An arginine in a loop of the target, an L,D-transpeptidase family protein from Hyphomicrobiales, stands out at this binding site: the starting 78-residue minibinder meets it with packing, hydrogen bonds and a salt bridge. All structures and outcomes here are computed predictions, untested by experiment.

Target sequence: MRLVRSVFASADGRRLYFLDVGAWRVRCSIGKAGLTRAKREGDGKTPIGRFAILGWRFRPLATIRVRPLGPSRMIRLDDGWCDDPASGAYNRQIKLPFRFGHEKLWREDGKYDAVAILNYNMHPKQSEKGSAIFFHLCTSNYEITAGCVAITSADMNRIIPMLSRRASIMVS

Starting binder: MKGKKLSKEELLKIAQEIMELVWDDPSVTDEELNKVKEVLKKAVKEGMIPSVIFRELEKVLKNKDPELIKKIKKVLGV

Computed backbone of the complex, before any changes:
Amino acid sequence: MRLVRSVFASADGRRLYFLDVGAWRVRCSIGKAGLTRAKREGDGKTPIGRFAILGWRFRPLATIRVRPLGPSRMIRLDDGWCDDPASGAYNRQIKLPFRFGHEKLWREDGKYDAVAILNYNMHPKQSEKGSAIFFHLCTSNYEITAGCVAITSADMNRIIPMLSRRASIMVS
Amino acid sequence: MKGKKLSKEELLKIAQEIMELVWDDPSVTDEELNKVKEVLKKAVKEGMIPSVIFRELEKVLKNKDPELIKKIKKVLGV
């Protein structure tokens, strides 16, 4: 998959971003501060690079109707993701309760009803570069992210059958 | 146990465990997976008892590996 920037803006003046998947182009949202080659923790930017999809996570009762060819698991009520560089579990999935900084993977807003984990800052992990970048869901309002890439549930259902076991996102 | 009404939180945990079993089974088609999902959504929304949930799931999965059915039965406690 290839993330591309449009020369056109939306009605609210924000730049439009798209994800090219074979012959398909779907709108996506990215980090509020745009793209960067030098991502830092909390900068609100989406990193430029080629990122492998390491695996998928799904909420069990979500609107996603298809399974990817790559590795996938269900999200449990006690699943979290460590975003605290002080922890040995930094940038990894963890179980709740957890004593270090983290986010819950079980989100009631549905943004994590489908999640692809990208290999950004995973091997080796560097604390100043920020935690994981996900490929996940947004509503039809295409809400900005803190650095993740998001598409609608309808578009996720459309593109998952087109992805190989070793799919990646090219952000350029 | 099998006539006992469960809380919404208990039903969500059961739905999560059943979806894990079905998701990982290569013999389950995406159509069957989505039918299981609809039964579990209804179960959580309406507070269905485990024996009724099991009967509905058995209809969807009747041609599948008996070990899958046994695991689902164990999760439901029926």
């Amino acid at each position: 998959m290839r993330l591309v920037r449009s020369v056109f803006a939306s009605a609210d003046g924000r730049r439009l971003y798209f994800l090219d998947v074979g012959a398909w182009r779907v709108r996506c949202s990215i980090g509020k501060a745009g793209l960067t080659r030098a991502k830092r923790e909390g900068d609100g930017k989406t990193p430029i690079g080629r990122f492998a999809i390491l695996g998928w996570r799904f909420r069990p009762l979500a609107t996603i109707r298809v399974r990817p060819l790559g590795p996938s698991r269900m999200i449990r009520l006690d699943d979290g993701w460590c975003d605290d560089p002080a922890s040995g579990a930094y940038n990894r999935q963890i179980k709740l309760p957890f004593r270090f900084g983290h986010e819950k993977l079980w989100r009631e807003d549905g943004k994590y009803d489908a999640v692809a984990i990208l290999n950004y800052n995973m091997h080796p992990k560097q604390s100043e570069k920020g935690s994981a970048i996900f490929f996940h869901l947004c509503t039809s309002n295409y809400e900005i992210t803190a650095g993740c890439v998001a598409i609608t549930s309808a578009d996720m259902n459309r593109i998952i059958p087109m992805l190989s076991r070793r799919a990646s996102i090219m952000v350029s | 146990m099998k006539g006992k009404k469960l809380s919404k939180e208990e039903l969500l945990k059961i739905a999560q465990e059943i979806m894990e079993l079905v998701w990982d089974d290569p013999s389950v088609t995406d159509e069957e997976l989505n039918k299981v999902k609809e039964v579990l959504k209804k179960a959580v929304k309406e507070g269905m008892i485990p024996s009724v949930i099991f009967r509905e799931l058995e209809k969807v999965l009747k041609n599948k590996d008996p070990e899958l059915i046994k695991k689902i039965k164990k999760v439901l406690g029926v």

That arginine is target R67. Binder helix 1 lies against target P60, M74 and R76, while helix 2 follows the target loop from L61 to R67. Each candidate makes substitutions in the parent sequence, meaning the best binder so far.

## Candidate 1

Binder D25 only grazes target R67, while D30 forms a salt bridge with it. Is the D25Q+D30Y variant better, worse or a tie?

Prediction: Worse, so the parent sequence stays. Q25 remains peripheral. Y30 packs against target V66 and R67 and hydrogen-bonds to the R67 backbone, but binder N34 loses its bond to the target R65 backbone. The ring may be too bulky to sit well here.

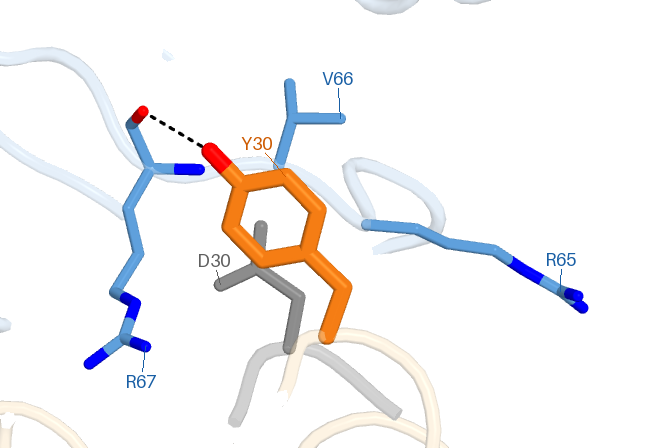
D30Y beside target R65, V66 and R67, with the old side chain gray, the new one orange and target residues blue. Throughout, dashed lines are the polar contacts of just the one model drawn; some don't hold up in repeat predictions, and the text doesn't count them.

## Candidate 2

Binder E9 has no lasting target contact, and K41 rests against target L61. Is the E9I+K41R variant predicted to bind more strongly?

Prediction: Yes, it appears to, and both substitutions carry forward. I9 makes no consistent contact either, but R41 keeps the packing and adds hydrogen bonds to the target backbone at L61 and A62. Arginine's branched tip can reach several carbonyls, a plausible advantage, though neither substitution is tested alone.

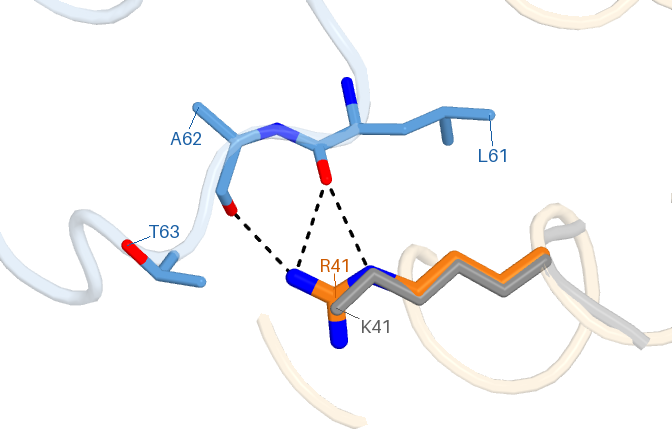
K41R beside target L61, A62 and T63.

## Candidate 3

Binder Q16 touches target P60 and R76 and hydrogen-bonds to the L77 backbone; binder L33 leans on target R67. Is the interaction likely to be reinforced by Q16V+L33V?

Prediction: Yes, likely reinforced, and this becomes the parent sequence. V16 trades the hydrogen bond for contact with target W106, and V33 still meets R67. Some contacts lapse elsewhere, but binder E17 gains a salt bridge to target R76, and E20 a bond to the target M74 backbone. Shorter side chains may let helix 1 settle more favorably.

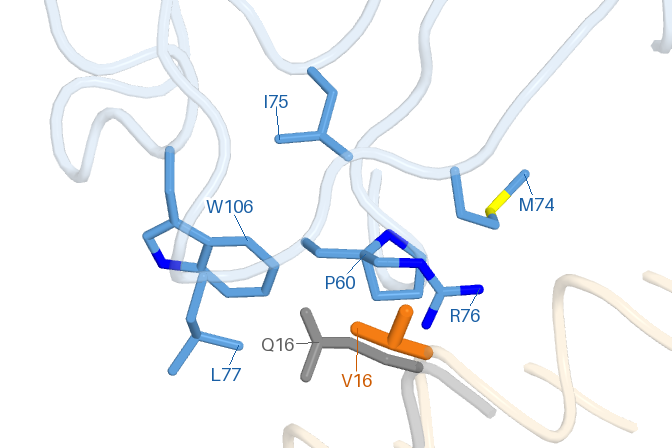
Q16V among target P60, R76, L77 and W106.

## Candidate 4

Binder V16 contacts target P60, R76 and W106, and binder D30 pairs with target R67. Which tag fits V16A+D30N: better, worse or tie?

Prediction: Tie, so neither is kept. A16 loses W106, and N30 holds R67 through a hydrogen bond instead. New packing of binder A15 and K37 against target L61 may offset the losses.

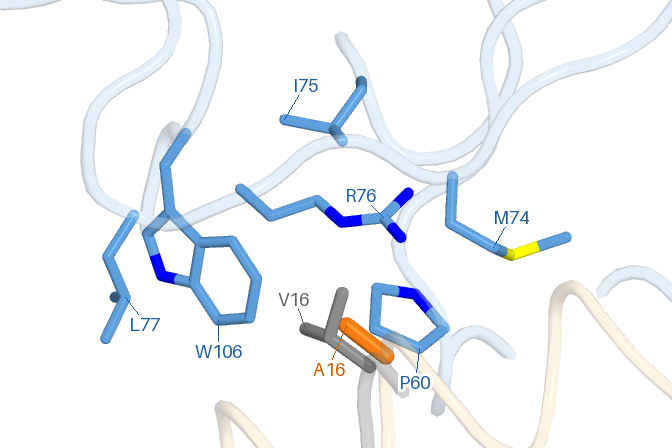
V16A near target P60, R76 and W106.

## Candidate 5

Binder V16 sits against target P60, R76 and W106, whereas binder loop residue G47 has no regular partner. Is V16R+G47L predicted to bind more strongly?

Prediction: No, it appears to bind far more weakly. R16 touches target P60, M74 and R76, placing positive charge beside R76, and binder E17 and E20 both lose their salt bridges to that arginine. L47 stays out of contact, so repulsion is the likely explanation.

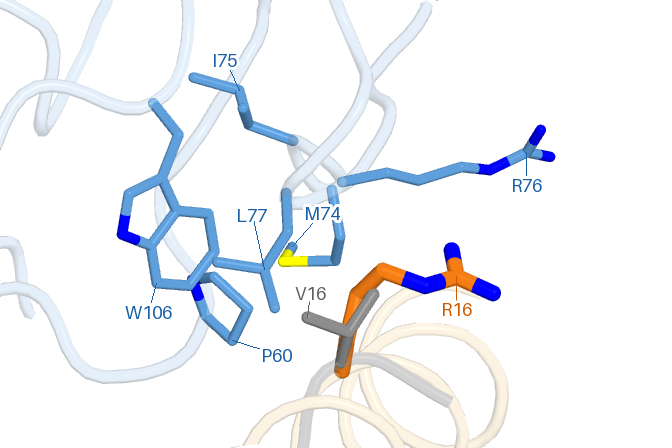
V16R near target P60, M74 and R76.

## Candidate 6

Binder E17 pairs with target R76, and binder N34 lies against target R65, hydrogen-bonding to its backbone. Is E17Q+N34G likely to reinforce the interaction?

Prediction: No, it is likely undermined. Q17 loses steady contact and G34 only brushes R65, while hydrogen bonds shift elsewhere. Either loss could matter, and glycine may also loosen helix 2.

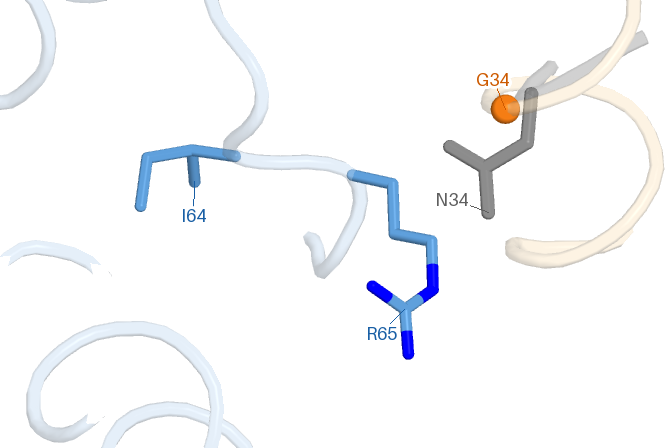
N34G beside target I64 and R65.

## Candidate 7

In the current parent sequence, I9 reaches target L77, and V16 meets target P60, R76 and W106. Does I9E+V16I come out better, worse or tied?

Prediction: Worse. E9 hardly reaches L77, while I16 keeps valine's partners. Glutamate may suit a leucine neighbor poorly, or isoleucine may crowd its site; the contacts do not settle which.

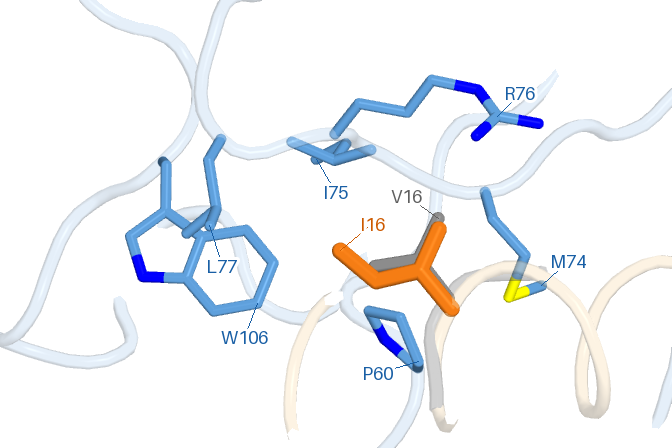
V16I among target P60, R76 and W106.

## Candidate 8

Binder E20 touches target R73 and M74, bonds to the M74 backbone and forms a salt bridge with R76. Binder V33 contacts target R67. Is E20N+V33F predicted to bind more strongly?

Prediction: No, it appears to bind much more weakly. N20 retains only the M74 contacts, and F33 leaves R67 for M74. Both arginines lose a partner, which probably outweighs the new packing.

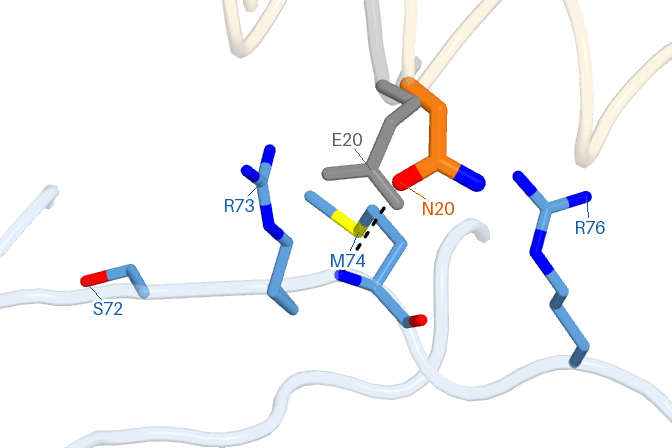
E20N near target R73, M74 and R76.

## Candidate 9

Binder V33 rests on target R67, and binder K37 hydrogen-bonds to the target backbone at A62 and I64. Is the interaction likely to be reinforced by V33Y+K37W?

Prediction: No, likely undermined severely. The binder cannot be placed reliably on the target, so its new contacts are unknown. Two large rings may keep helix 2 from fitting along the loop.

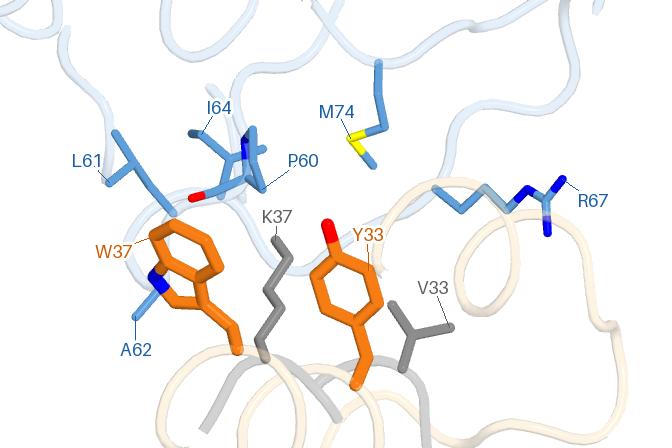
V33Y+K37W with target A62, I64, R67 and M74.

## Candidate 10

Binder I9 touches target L77, while K37 holds the backbone of target A62 and I64. Would you tag I9L+K37A better, worse or tie?

Prediction: Worse. L9 scarcely meets L77. A37 packs against target L61 but lacks lysine's hydrogen-bonding tip, and binder R41 loses its L61 packing and A62 bond. A looser hold on the loop is a likely contributor.

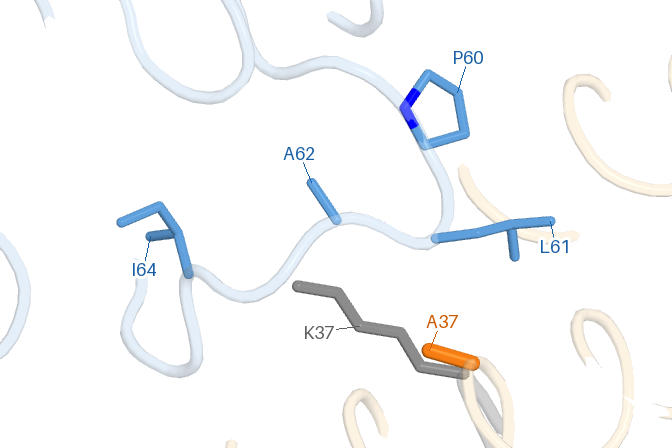
K37A beside target L61, A62 and I64.

## Candidate 11

Binder D30 pairs with target R67, and K37 bonds to target A62 and I64. Is D30N+K37R predicted to bind more strongly?

Prediction: No, it appears comparable, and the parent sequence stays. N30 hydrogen-bonds to R67. R37 keeps lysine's backbone bonds, adds one to target P60 and touches L61. Both replacements seem to preserve the polar roles, although a gain and a loss could be cancelling.

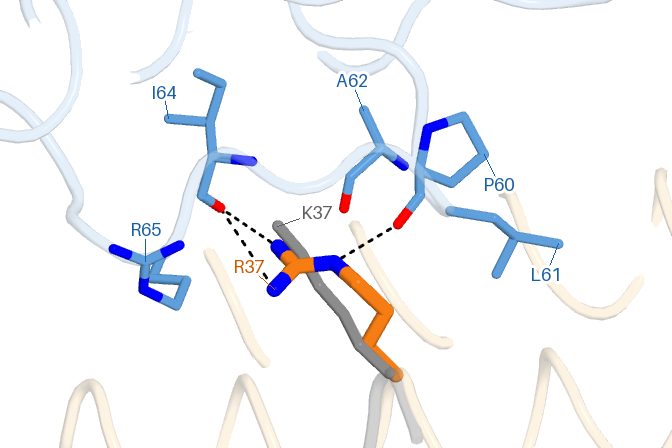
K37R beside target P60, L61, A62 and I64.

## Candidate 12

Binder V16 meets target P60, R76 and W106, while binder E20 engages the target M74 backbone and R76 charge. Is V16A+E20I likely to reinforce the interaction?

Prediction: No, it is likely undermined. A16 touches only P60, and I20 lies against M74 and R76 without either polar bond. Because V16A is part of an earlier tie, suspicion falls mainly on losing the glutamate.

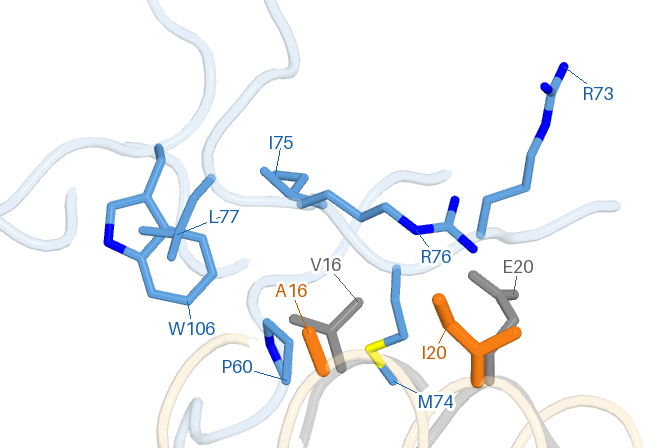
V16A+E20I among target P60, M74, R76 and W106.

## Candidate 13

Binder V16 and E20 share target R76, through packing and a salt bridge respectively. Is V16Q+E20Y better, worse or a tie?

Prediction: Far worse. Q16 touches target P60 and W106 but no longer R76. Y20 lies against target P60, M74 and R76 and bonds to the I75 backbone, while binder M19, W23 and V33 each lose some packing. Tyrosine may displace its neighbors as well as removing the charge pair.

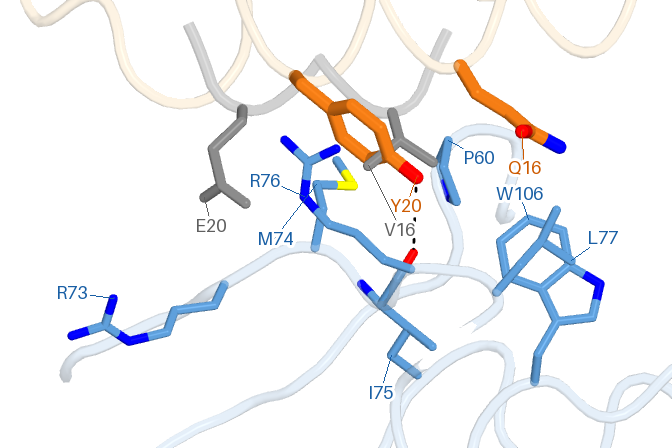
V16Q+E20Y among target P60, M74, I75 and R76.

## Candidate 14

Binder D24 forms a salt bridge with target R73, and binder S27 has no persistent contact. Is D24H+S27T predicted to bind more strongly?

Prediction: Yes, it appears to, and both join the parent sequence. H24 exchanges the salt bridge for a hydrogen bond to the target S72 backbone, while T27 remains unengaged. Binder W23 now hydrogen-bonds to S72 in place of packing, and binder L40 reaches target L61. The end of helix 1 may sit better, though the credit cannot be divided.

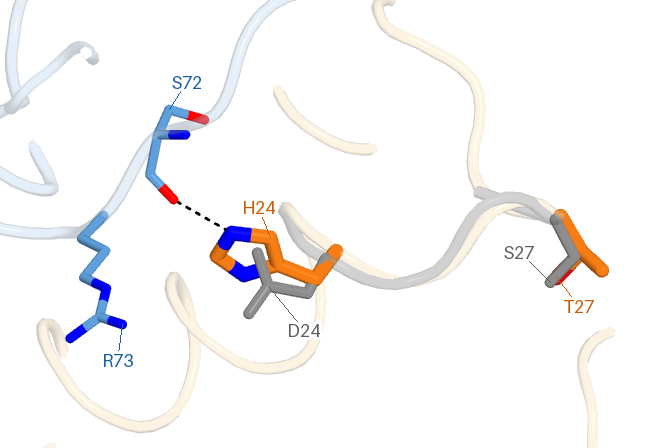
D24H+S27T near target S72 and R73.

## Candidate 15

Binder D30 still pairs with target R67, and binder N63 makes no stable contact. Is the interaction likely to be reinforced by D30Y+N63D?

Prediction: No, likely undermined. D63 finds no partner. Y30 again contacts target V66 and R67 and bonds to the R67 backbone, but binder V33 loses that arginine. Since both D30N variants tie, bulk seems a likelier problem than lost charge.

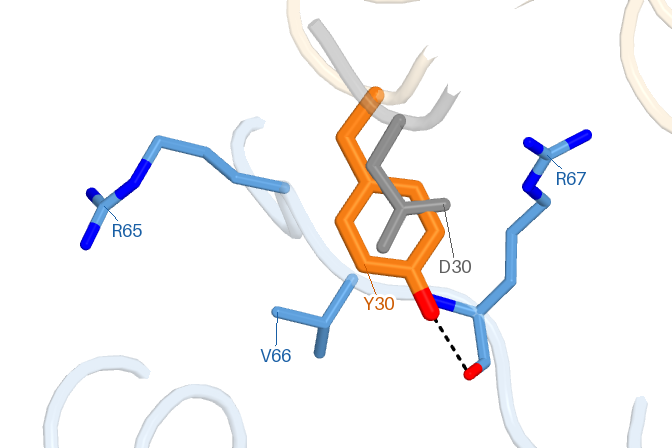
D30Y beside target R65, V66 and R67.

## Candidate 16

Binder M19 lies against target P60 and M74, and binder N34 bonds to the target R65 backbone. Which describes M19L+N34Y: better, worse or tie?

Prediction: Worse. L19 keeps methionine's partners. Y34 touches target T63 and R65 and hydrogen-bonds to R65, but no longer to its backbone. Binder V16 also loses target W106, and E20 loses target R73, suggesting a less favorable seating overall.

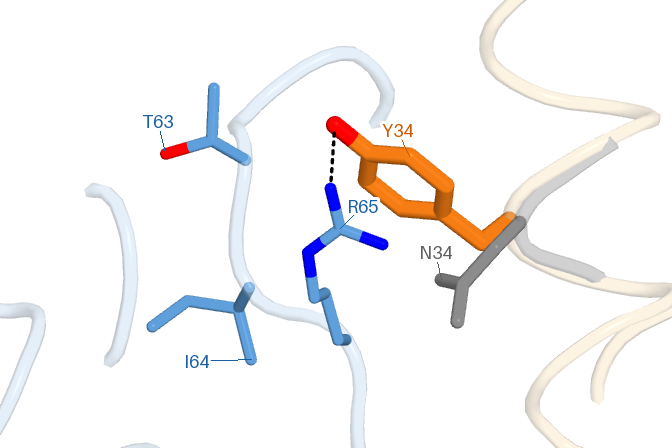
N34Y beside target T63, I64 and R65.

## Candidate 17

Binder I9 contacts target L77, and T29 only skims target R67. Is I9V+T29V predicted to bind more strongly?

Prediction: No, it appears comparable, and neither is kept. V9 largely lets go of L77, V29 remains marginal, and binder L40 loses target L61. These edge contacts probably contribute little.

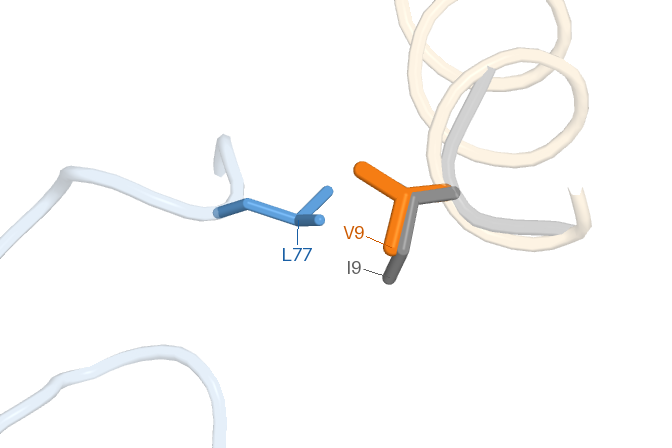
I9V beside target L77.

## The resulting design

The best design overall is candidate 14, which carries E9I+Q16V+D24H+S27T+L33V+K41R and is predicted to be far better than the start, with a confidently modelled interface.

Final binder: MKGKKLSKIELLKIAVEIMELVWHDPTVTDEEVNKVKEVLRKAVKEGMIPSVIFRELEKVLKNKDPELIKKIKKVLGV

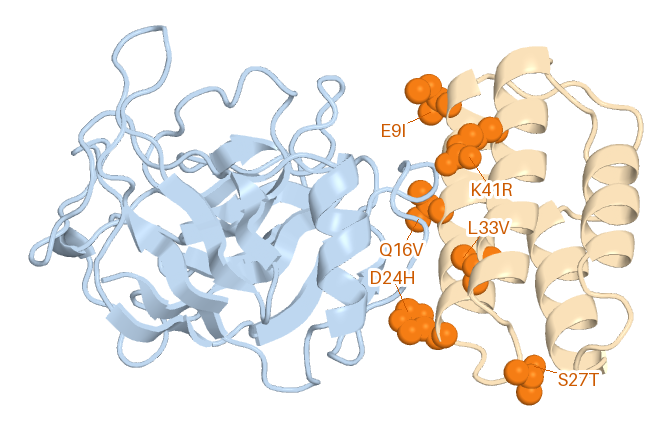
The whole final complex, with the target pale blue, the binder pale orange and side chains that differ from the start as orange spheres.

## What this target wants

On helix 1, the predictions favor a small nonpolar side chain at 16, facing target P60 and W106, and glutamates at 17 and especially 20, facing target R76. Binder M19 and W23 supply packing around target M74, though W23 is never varied, and H24 reaches the target S72 backbone.

On helix 2, they favor a compact polar residue at 30 and valine at 33 against target R67. Side chains that donate hydrogen bonds to the target loop's backbone suit the rest: asparagine at 34, lysine or arginine at 37, and arginine at 41.

Although substitutions always come in pairs, the predictions argue against positive charge at binder position 16, replacing the glutamate at 20, stripping the side chains from 34 or 37, and placing aromatic rings at 20, 30, 33, 34 or 37.